# Mutation trials on a minibinder for a Pleurotus phosphoglycerate mutase-like protein

The target was a phosphoglycerate mutase-like protein from Pleurotus.

Target sequence: MVTARIYIVRHGETQENHSGIIQGQLDTELNDSGRRQADLVARALQQIPFDFAHTSDLKRAVDTAECILRHHPNVVLNKAVELREKYMGLAQGLSIAERAQLPSAEYNHSIEPSQEFVGRMMAWWKREIVGGIGALPPRSAPYNILVVSHGGLIGTLVQNLLRSGEVQRGGGVGVWRLLNTAVTTIDFPDACEPILVKYGDISHLLAQSVEVVQDNADVNET

Starting binder: SEFLEKVLSLDLEIEEIMKKLKAYVKKSPNREELIEEFGQYLMGNYELFDAWIDVIRELEEEDANS

This is the structural model for those sequences.
């Protein structure tokens, strides 16, 4: 019924996330909270029989992915530059308030053009996810694919897939917020277009009774 | 924040979204916290994020003229 399931995870918290600092492609590290979040999402995904895994090559994403794959020792982690956050030029290392003070012309000339950002992510998706699934032999159980990346990339990817009709929005799914380690799920059914079934799920971050909450909560919907 | 999520769900043009967010922030005693909060939320959509940066500049200009 489902050929593949894609689990897209935003990296754990960094000190820059906590402090409101724009990171872009700065190679920042998880803080203590981010490592704990990564442990929680790893536990939540422990029972998923992952077949393939992809990550941004930036440390915060790699470290989150490696934490998740601790429970999946036979899965090779593929690092992809295409999954990096947008290069934010002169804004990297600035607070949002400091970014607001940059002259627009200087900022605009320093960042990755949006066409290039969207281009590399959509080419990666087409090649590695859509093309990759199409090349797999038929099997009764779905293939499970882990993707670890960044808030801006994941948000932009999902919006582009929905706008183009390549992915259909599942009933009741909102697409507004991605907390650190939030999980977004896309199903690839055998006979129809892919479906966004969860966006930004943070059930694993709820402190009490993680197993119970995982069955019942889509916090982003509220 | 609940207000931001509600506004985004209304399928409004970017300009209308920014008008509503700006008005909400101007009425708030926690203006600077909301500015930061909204900026962090909107980073998942760079088009909205850039528009929010422009609103922050407008607010700063208004403060400088008062």
């Amino acid at each position: 019924m489902v050929t593949a399931r894609i689990y897209i995870v935003r990296h754990g918290e960094t000190q820059e996330n906590h402090s409101g600092i724009i990171q872009g492609q700065l190679d920042t590290e998880l803080n203590d909270s981010g490592r704990r979040q990564a442990d929680l999402v790893a536990r939540a995904l422990q029972q998923i029989p992952f077949d393939f895994a992809h990550t941004s090559d930036l440390k915060r994403a790699v470290d989150t992915a490696e934490c998740i794959l601790r429970h999946h020792p036979n899965v090779v982690l593929n690092k992809a530059v295409e999954l990096r956050e947008k290069y934010m030029g002169l804004a990297q290392g600035l607070s949002i308030a400091e970014r607001a003070q940059l002259p627009s012309a200087e900022y605009n000339h320093s960042i990755e053009p949006s066409q290039e950002f969207v281009g590399r992510m959509m080419a990666w998706w087409k090649r590695e996810i859509v093309g990759g699934i199409g090349a797999l032999p038929p099997r009764s159980a779905p293939y499970n694919i882990l993707v670890v990346s960044h808030g801006g990339l994941i948000g932009t990817l999902v919006q582009n897939l929905l706008r183009s009709g390549e992915v259909q929005r599942g009933g009741g799914v909102g697409v507004w917020r991605l907390l650190n380690t939030a999980v977004t799920t896309i199903d690839f059914p055998d006979a129809c277009e892919p479906i966004l079934v969860k966006y930004g799920d943070i059930s694993h971050l709820l402190a009490q009774s993680v197993e119970v909450v995982q069955d019942n909560a889509d916090v982003n919907e509220t | 924040s609940e207000f931001l999520e509600k506004v985004l769900s209304l399928d409004l043009e970017i300009e209308e979204i920014m008008k509503k967010l700006k008005a909400y922030v101007k009425k708030s005693p926690n203006r600077e916290e909301l500015i930061e909060e909204f900026g962090q939320y909107l980073m998942g959509n760079y088009e909205l994020f850039d528009a929010w940066i422009d609103v922050i500049r407008e607010l700063e200009e208004e403060d400088a003229n008062s």

All structures and binding outcomes here were predicted by computation, not measured at the bench.

## Trial 1: Gly39Ser and Gly44Tyr

The binder carrying Gly39Ser and Gly44Tyr was predicted to roughly match the starting design. In helix 3, Ser39 rested against target Ile96, while Tyr44 contacted target Gly151 and Gly152 and hydrogen-bonded to Arg10 and Asn17. Both glycines had only grazed the target. However, the binder shifted and its Met43 and Ile56 lost packing, perhaps cancelling the gains. The starting design remained the current lead.

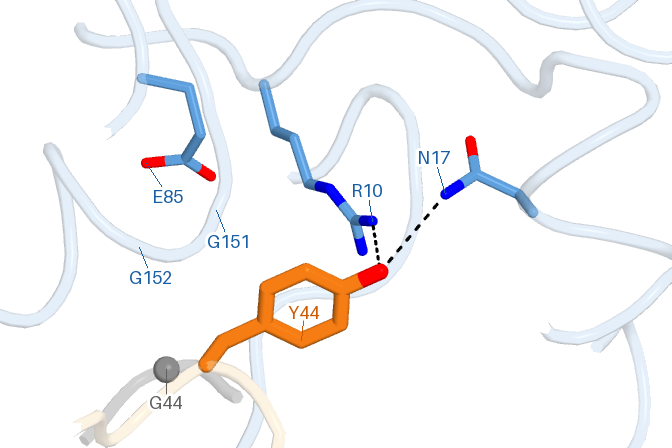
Gly44Tyr near target Arg10, Asn17 and Gly151, with the old residue gray, the new one orange and the target blue. These views use one predicted model apiece and draw its polar contacts as dashes; the text follows the consensus of the predictions, so the two can differ.

## Trial 2: Gln40Met and Gly44Gln

For Gln40Met with Gly44Gln, the prediction was improved binding. Met40 kept the old contact with target Gly20 and added Ile96, a suitable partner for its nonpolar chain, while binder Met43 moved from that isoleucine to target Ile22. Unlike glycine, Gln44 fitted against target Gly151 and Leu178 and hydrogen-bonded to the Leu178 backbone. Either mutation could have supplied the gain, and both were carried forward.

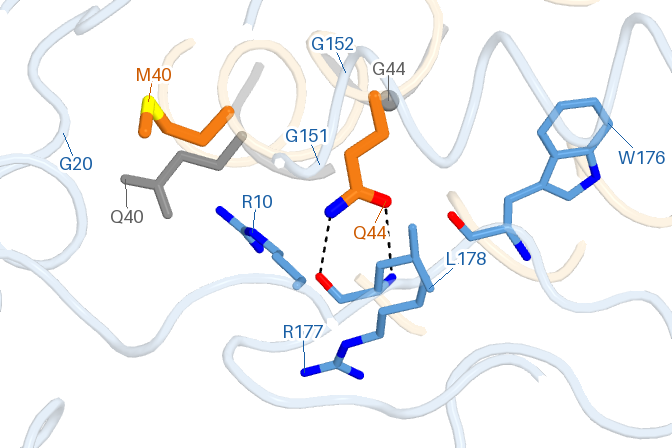
Gly44Gln and Gln40Met with target Gly20, Gly151 and Leu178.

## Trial 3: Glu36Pro, Gly39Arg and Tyr41Arg

After Glu36Pro, Gly39Arg and Tyr41Arg, computed affinity was about level with the current lead. Pro36 gave up contact with target Ile96, which Arg39 only brushed, and Arg41 lost the tyrosine's packing against target Arg177. The binder shifted, and a new salt bridge from its Asp11 to target Arg169 may have helped compensate. None was kept.

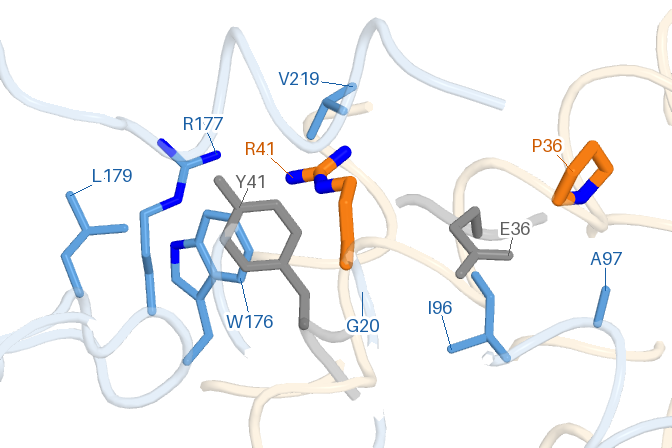
Tyr41Arg and Glu36Pro near target Ile96, Trp176 and Arg177.

## Trial 4: Phe49Tyr, Asp50Val and Ile56Val

When Phe49Tyr, Asp50Val and Ile56Val were made, the binder was predicted to bind far worse. In helix 4, Phe49 had lain against target Ile96 and Ile56 against target Ala100, whereas Asp50 had no consistent partner. The variant could not be placed reliably, so it was dropped with the cause unresolved.

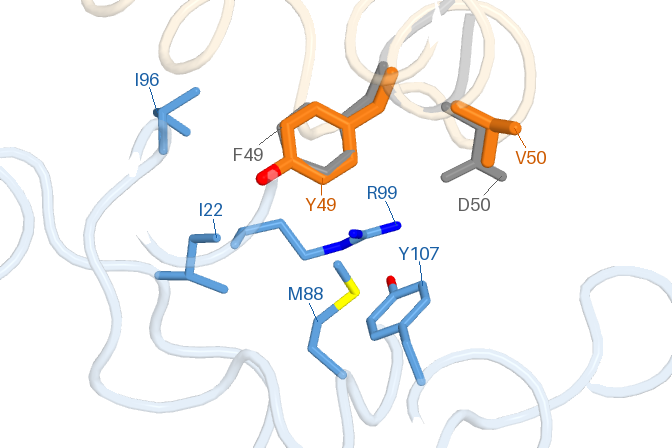
Phe49Tyr and Asp50Val overlaid on the earlier design's pose, near target Met88, Ile96 and Arg99.

## Trial 5: Ser1Tyr and Met43Lys

With Ser1Tyr and Met43Lys, predicted affinity fell sharply. Ser1 had only skimmed target Arg177, but Met43 had nestled against target Ile22. A charge beside that hydrophobic residue was a plausible cost, although no dependable complex emerged to support this. Both were discarded.

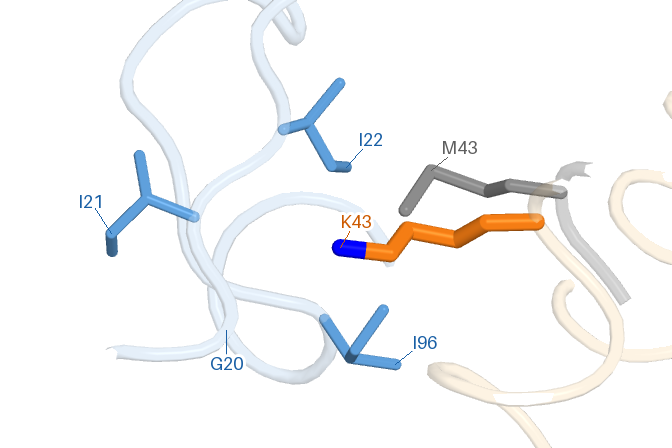
Met43Lys beside target Ile21, Ile22 and Ile96.

## Trial 6: Phe49His and Arg57Glu

The binder carrying Phe49His and Arg57Glu was predicted to fall far short of the current lead. Histidine made the partner of target Ile96 more polar. Arg57, despite sitting near the like charge of target Arg99, had hydrogen-bonded to target Ser104 and the backbones of Ala100 and Leu102, and glutamate cannot replace such a donor. The new contacts were uncertain, and neither mutation was kept.

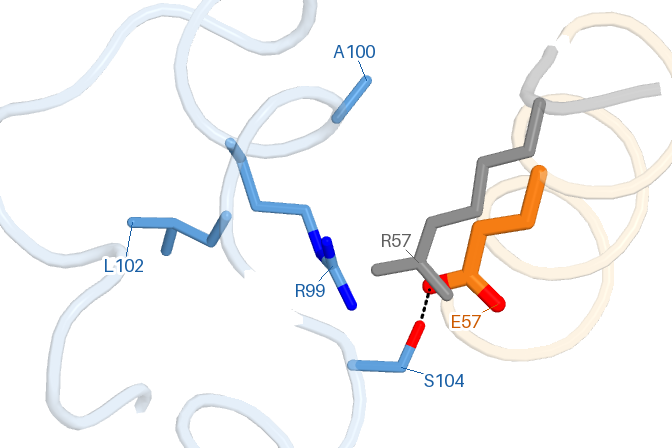
Arg57Glu near target Arg99, Ala100, Leu102 and Ser104.

## Trial 7: Glu5Ile and Ser9Glu

For Glu5Ile with Ser9Glu, the prediction was stronger binding. In helix 1, Ile5 still leaned on target Arg177 but gave up the salt bridge, and Glu9, like serine, only grazed target Trp176. Binder Glu47 also lost its salt bridge to target Arg163, so the contacts did not explain the gain. Both mutations entered the current lead.

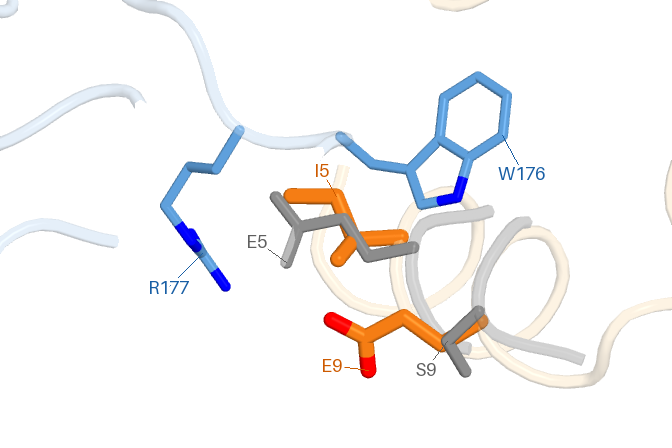
Glu5Ile and Ser9Glu beside target Trp176 and Arg177.

## Trial 8: Glu2Val and Glu9Gln

After Glu2Val and Glu9Gln, the binder showed a loss in computed affinity. Val2 could not keep the salt bridge to target Arg177, and Gln9 lost a faint contact with target Trp176. Binder Ile5 also left Arg177, and binder Asn45 lost its hydrogen bond to target Gln159. The missing charge pair was a plausible cause, and the current lead stood.

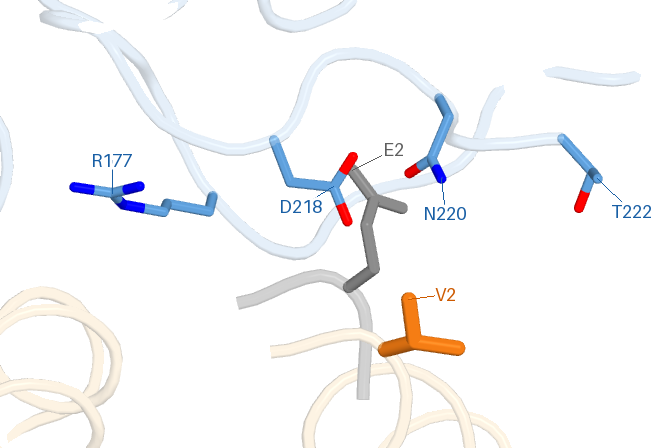
Glu2Val near target Arg177, Asp218 and Asn220.

## Trial 9: Phe49His and Ile56Leu

Once Phe49His and Ile56Leu were made, the binder was expected to bind far worse. The old residues had contacted target Ile96 and Ala100, respectively, and no trustworthy arrangement was found for the new ones. A second large loss involving His49 suggested that a polar ring suited this site poorly, though it was never tested alone. Both were dropped.

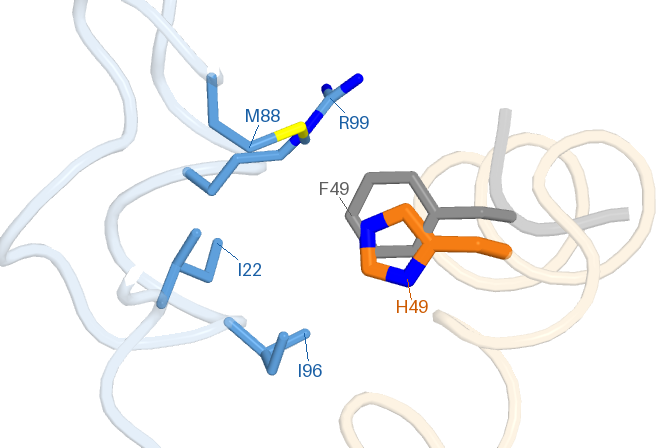
Phe49His among target Ile22, Met88, Ile96 and Arg99.

## Trial 10: Gln44Gly, Leu59Ile and Glu60Ile

With Gln44Gly, Leu59Ile and Glu60Ile, modelled affinity dropped steeply. In the current lead, Gln44 lightly touched a broad target patch, and glycine no longer reached its Trp176, Leu178 or Tyr199. Binder Met43 and Asn45 also lost their contacts with target Ile22 and Gln159. Binder positions 59 and 60 made little or no contact either way, pointing tentatively to position 44. None was retained.

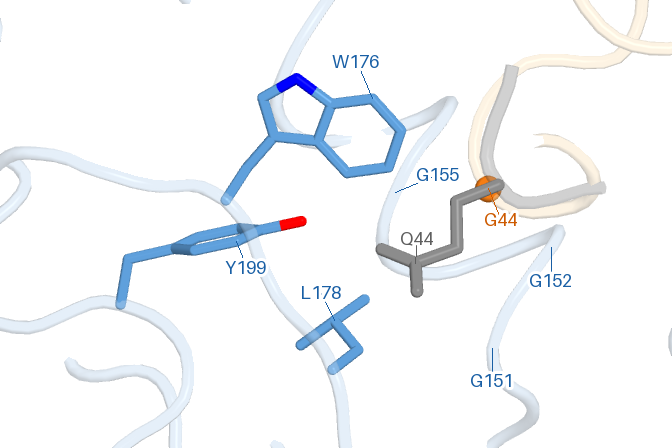
Gln44Gly near target Gly151, Trp176, Leu178 and Tyr199.

## Trial 11: Glu36Arg and Phe49Tyr

The binder carrying Glu36Arg and Phe49Tyr was predicted to underperform the current lead by a wide margin. Both positions left target Ile96, Arg36 for target Gly20 and Tyr49 for target Met88. Poorer coverage of that isoleucine may have been costly, and Tyr49 had also featured in trial 4. The pair was set aside.

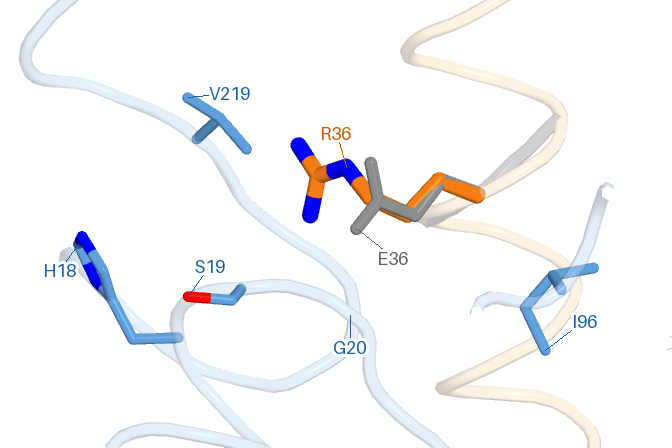
Glu36Arg near target Ser19, Gly20 and Ile96.

## Trial 12: Glu9Asp, Glu36Pro and Ile53His

For Glu9Asp, Glu36Pro and Ile53His, the prediction was greatly weakened binding, with no reliable bound structure. Ile53 had sat against target Arg99 and Ala100, where a polar ring might fit badly. Proline can strain a helix, but Pro36 had been tolerated in trial 3, and Glu9 had hardly reached the target. Suspicion therefore leaned toward His53, and all three were discarded.

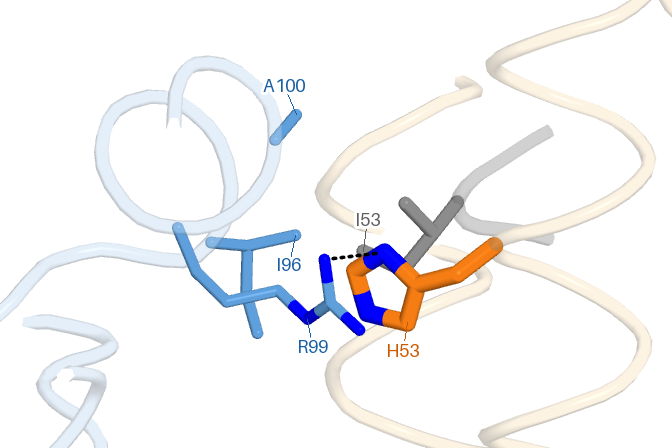
Ile53His beside target Ile96, Arg99 and Ala100.

## Trial 13: Gln44Leu and Ile53Leu

After Gln44Leu and Ile53Leu, the binder showed a large loss in predicted affinity. Leu44 removed an amide from near target Trp176 and Tyr199, and Leu53 changed the branching of the side chain facing target Arg99 and Ala100. Either could have mattered, but the variant's placement was too uncertain to tell. The current lead was unchanged.

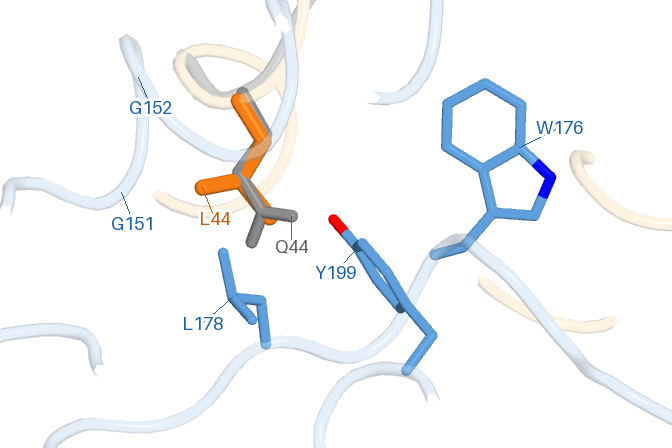
Gln44Leu near target Gly151, Trp176, Leu178 and Tyr199.

## Trial 14: Glu9Val and Ile35Phe

When Glu9Val and Ile35Phe were made, modelled binding became far worse. Val9 met target Trp176 more closely than glutamate had, while Phe35, like isoleucine, only brushed target Ile96. Meanwhile, binder Ile5, Leu8 and Met40 lost their packing with target Arg177, Trp176 and Ile96, respectively. These losses apparently outweighed even a new salt bridge from binder Asp50 to target Arg99. Neither mutation was kept.

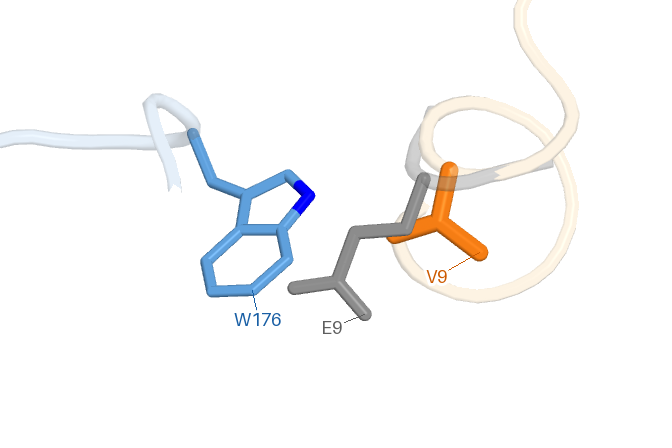
Glu9Val beside target Trp176.

## Trial 15: Met40Ser and Gln44Lys

With Met40Ser and Gln44Lys, computed affinity fell heavily. The short Ser40 scarcely reached target Gly20 and Ile96, which methionine had covered. Lys44 fitted against target Gly151 and Leu178 but brought its positive charge close to target Arg10. Lost packing and repulsion were both plausible causes, and the pair was dropped.

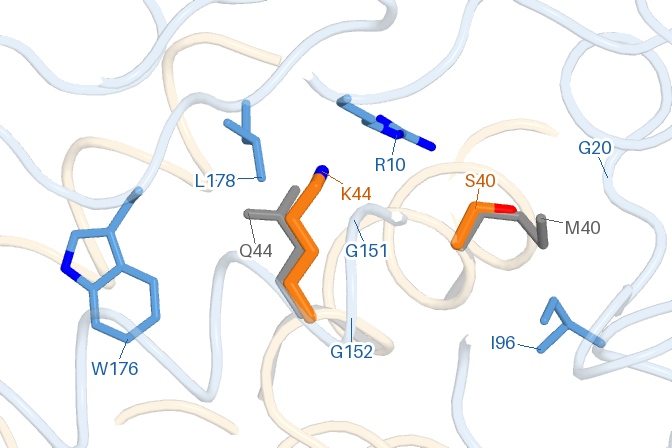
Gln44Lys and Met40Ser with target Arg10, Gly20, Ile96 and Leu178.

## Trial 16: Glu36Met, Ile56Val and Glu60Gln

The binder carrying Glu36Met, Ile56Val and Glu60Gln was predicted to outbind the current lead. Met36 exchanged target Ile96 for Gly20 and Asn216, and the smaller Val56 preserved contact with target Ala100. Where Glu60 had grazed target Gln101, the Gln60 amide hydrogen-bonded to the backbone of target Ala97. Binder Phe49 also gained contact with target Met88. No single mutation could be credited, and all three were kept.

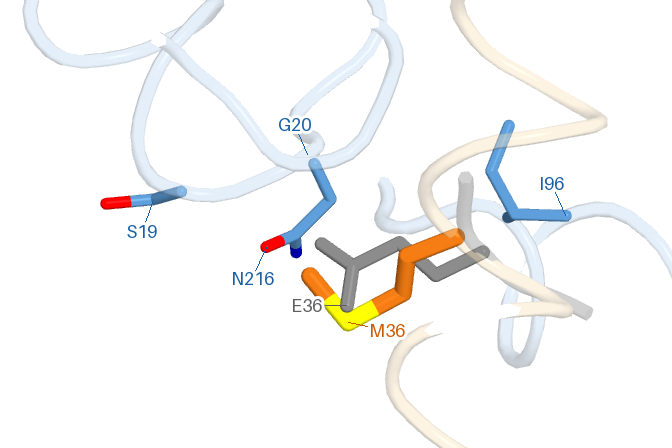
Glu36Met near target Gly20, Ile96 and Asn216.

## The final design and what the target favored

The best design came from trial 16 and was predicted to bind far better than the start. It carried Glu5Ile, Ser9Glu, Glu36Met, Gln40Met, Gly44Gln, Ile56Val and Glu60Gln.

Final binder: SEFLIKVLELDLEIEEIMKKLKAYVKKSPNREELIMEFGMYLMQNYELFDAWIDVVRELQEEDANS

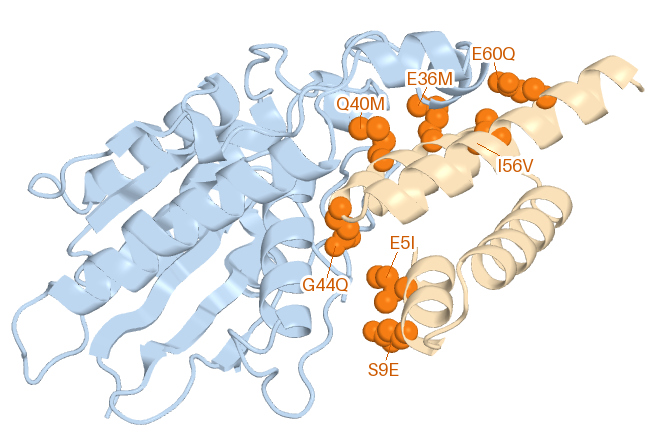
The final complex, with the target pale blue, the binder pale orange and the side chains changed from the start as orange spheres.

The predictions favored nonpolar binder residues over target Gly20, Ile22, Met88 and Ile96: methionines at 36, 40 and 43, and phenylalanine at 49. Branched Ile53 and Val56 covered target Ala100. In helix 1, acidic Glu2 and aliphatic Ile5 engaged target Arg177, while Leu8 met target Trp176.

Neutral hydrogen-bonding groups were favored alongside this packing. In the final model, binder Gln44 bonded to target Tyr199 and the Trp176 backbone, and binder Gln60 to the target Ala97 backbone. Binder Asn45 and Tyr46 bonded to target Gln159 and Glu85, respectively, although neither was varied.

Because mutations always came in groups, the cautions remained inferences. The predictions disfavored binders with histidine or tyrosine at 49, histidine or leucine at 53, serine at 40, lysine at 43, or glycine, leucine or lysine in place of Gln44. They also argued against giving up Glu2 or reversing the charge of Arg57.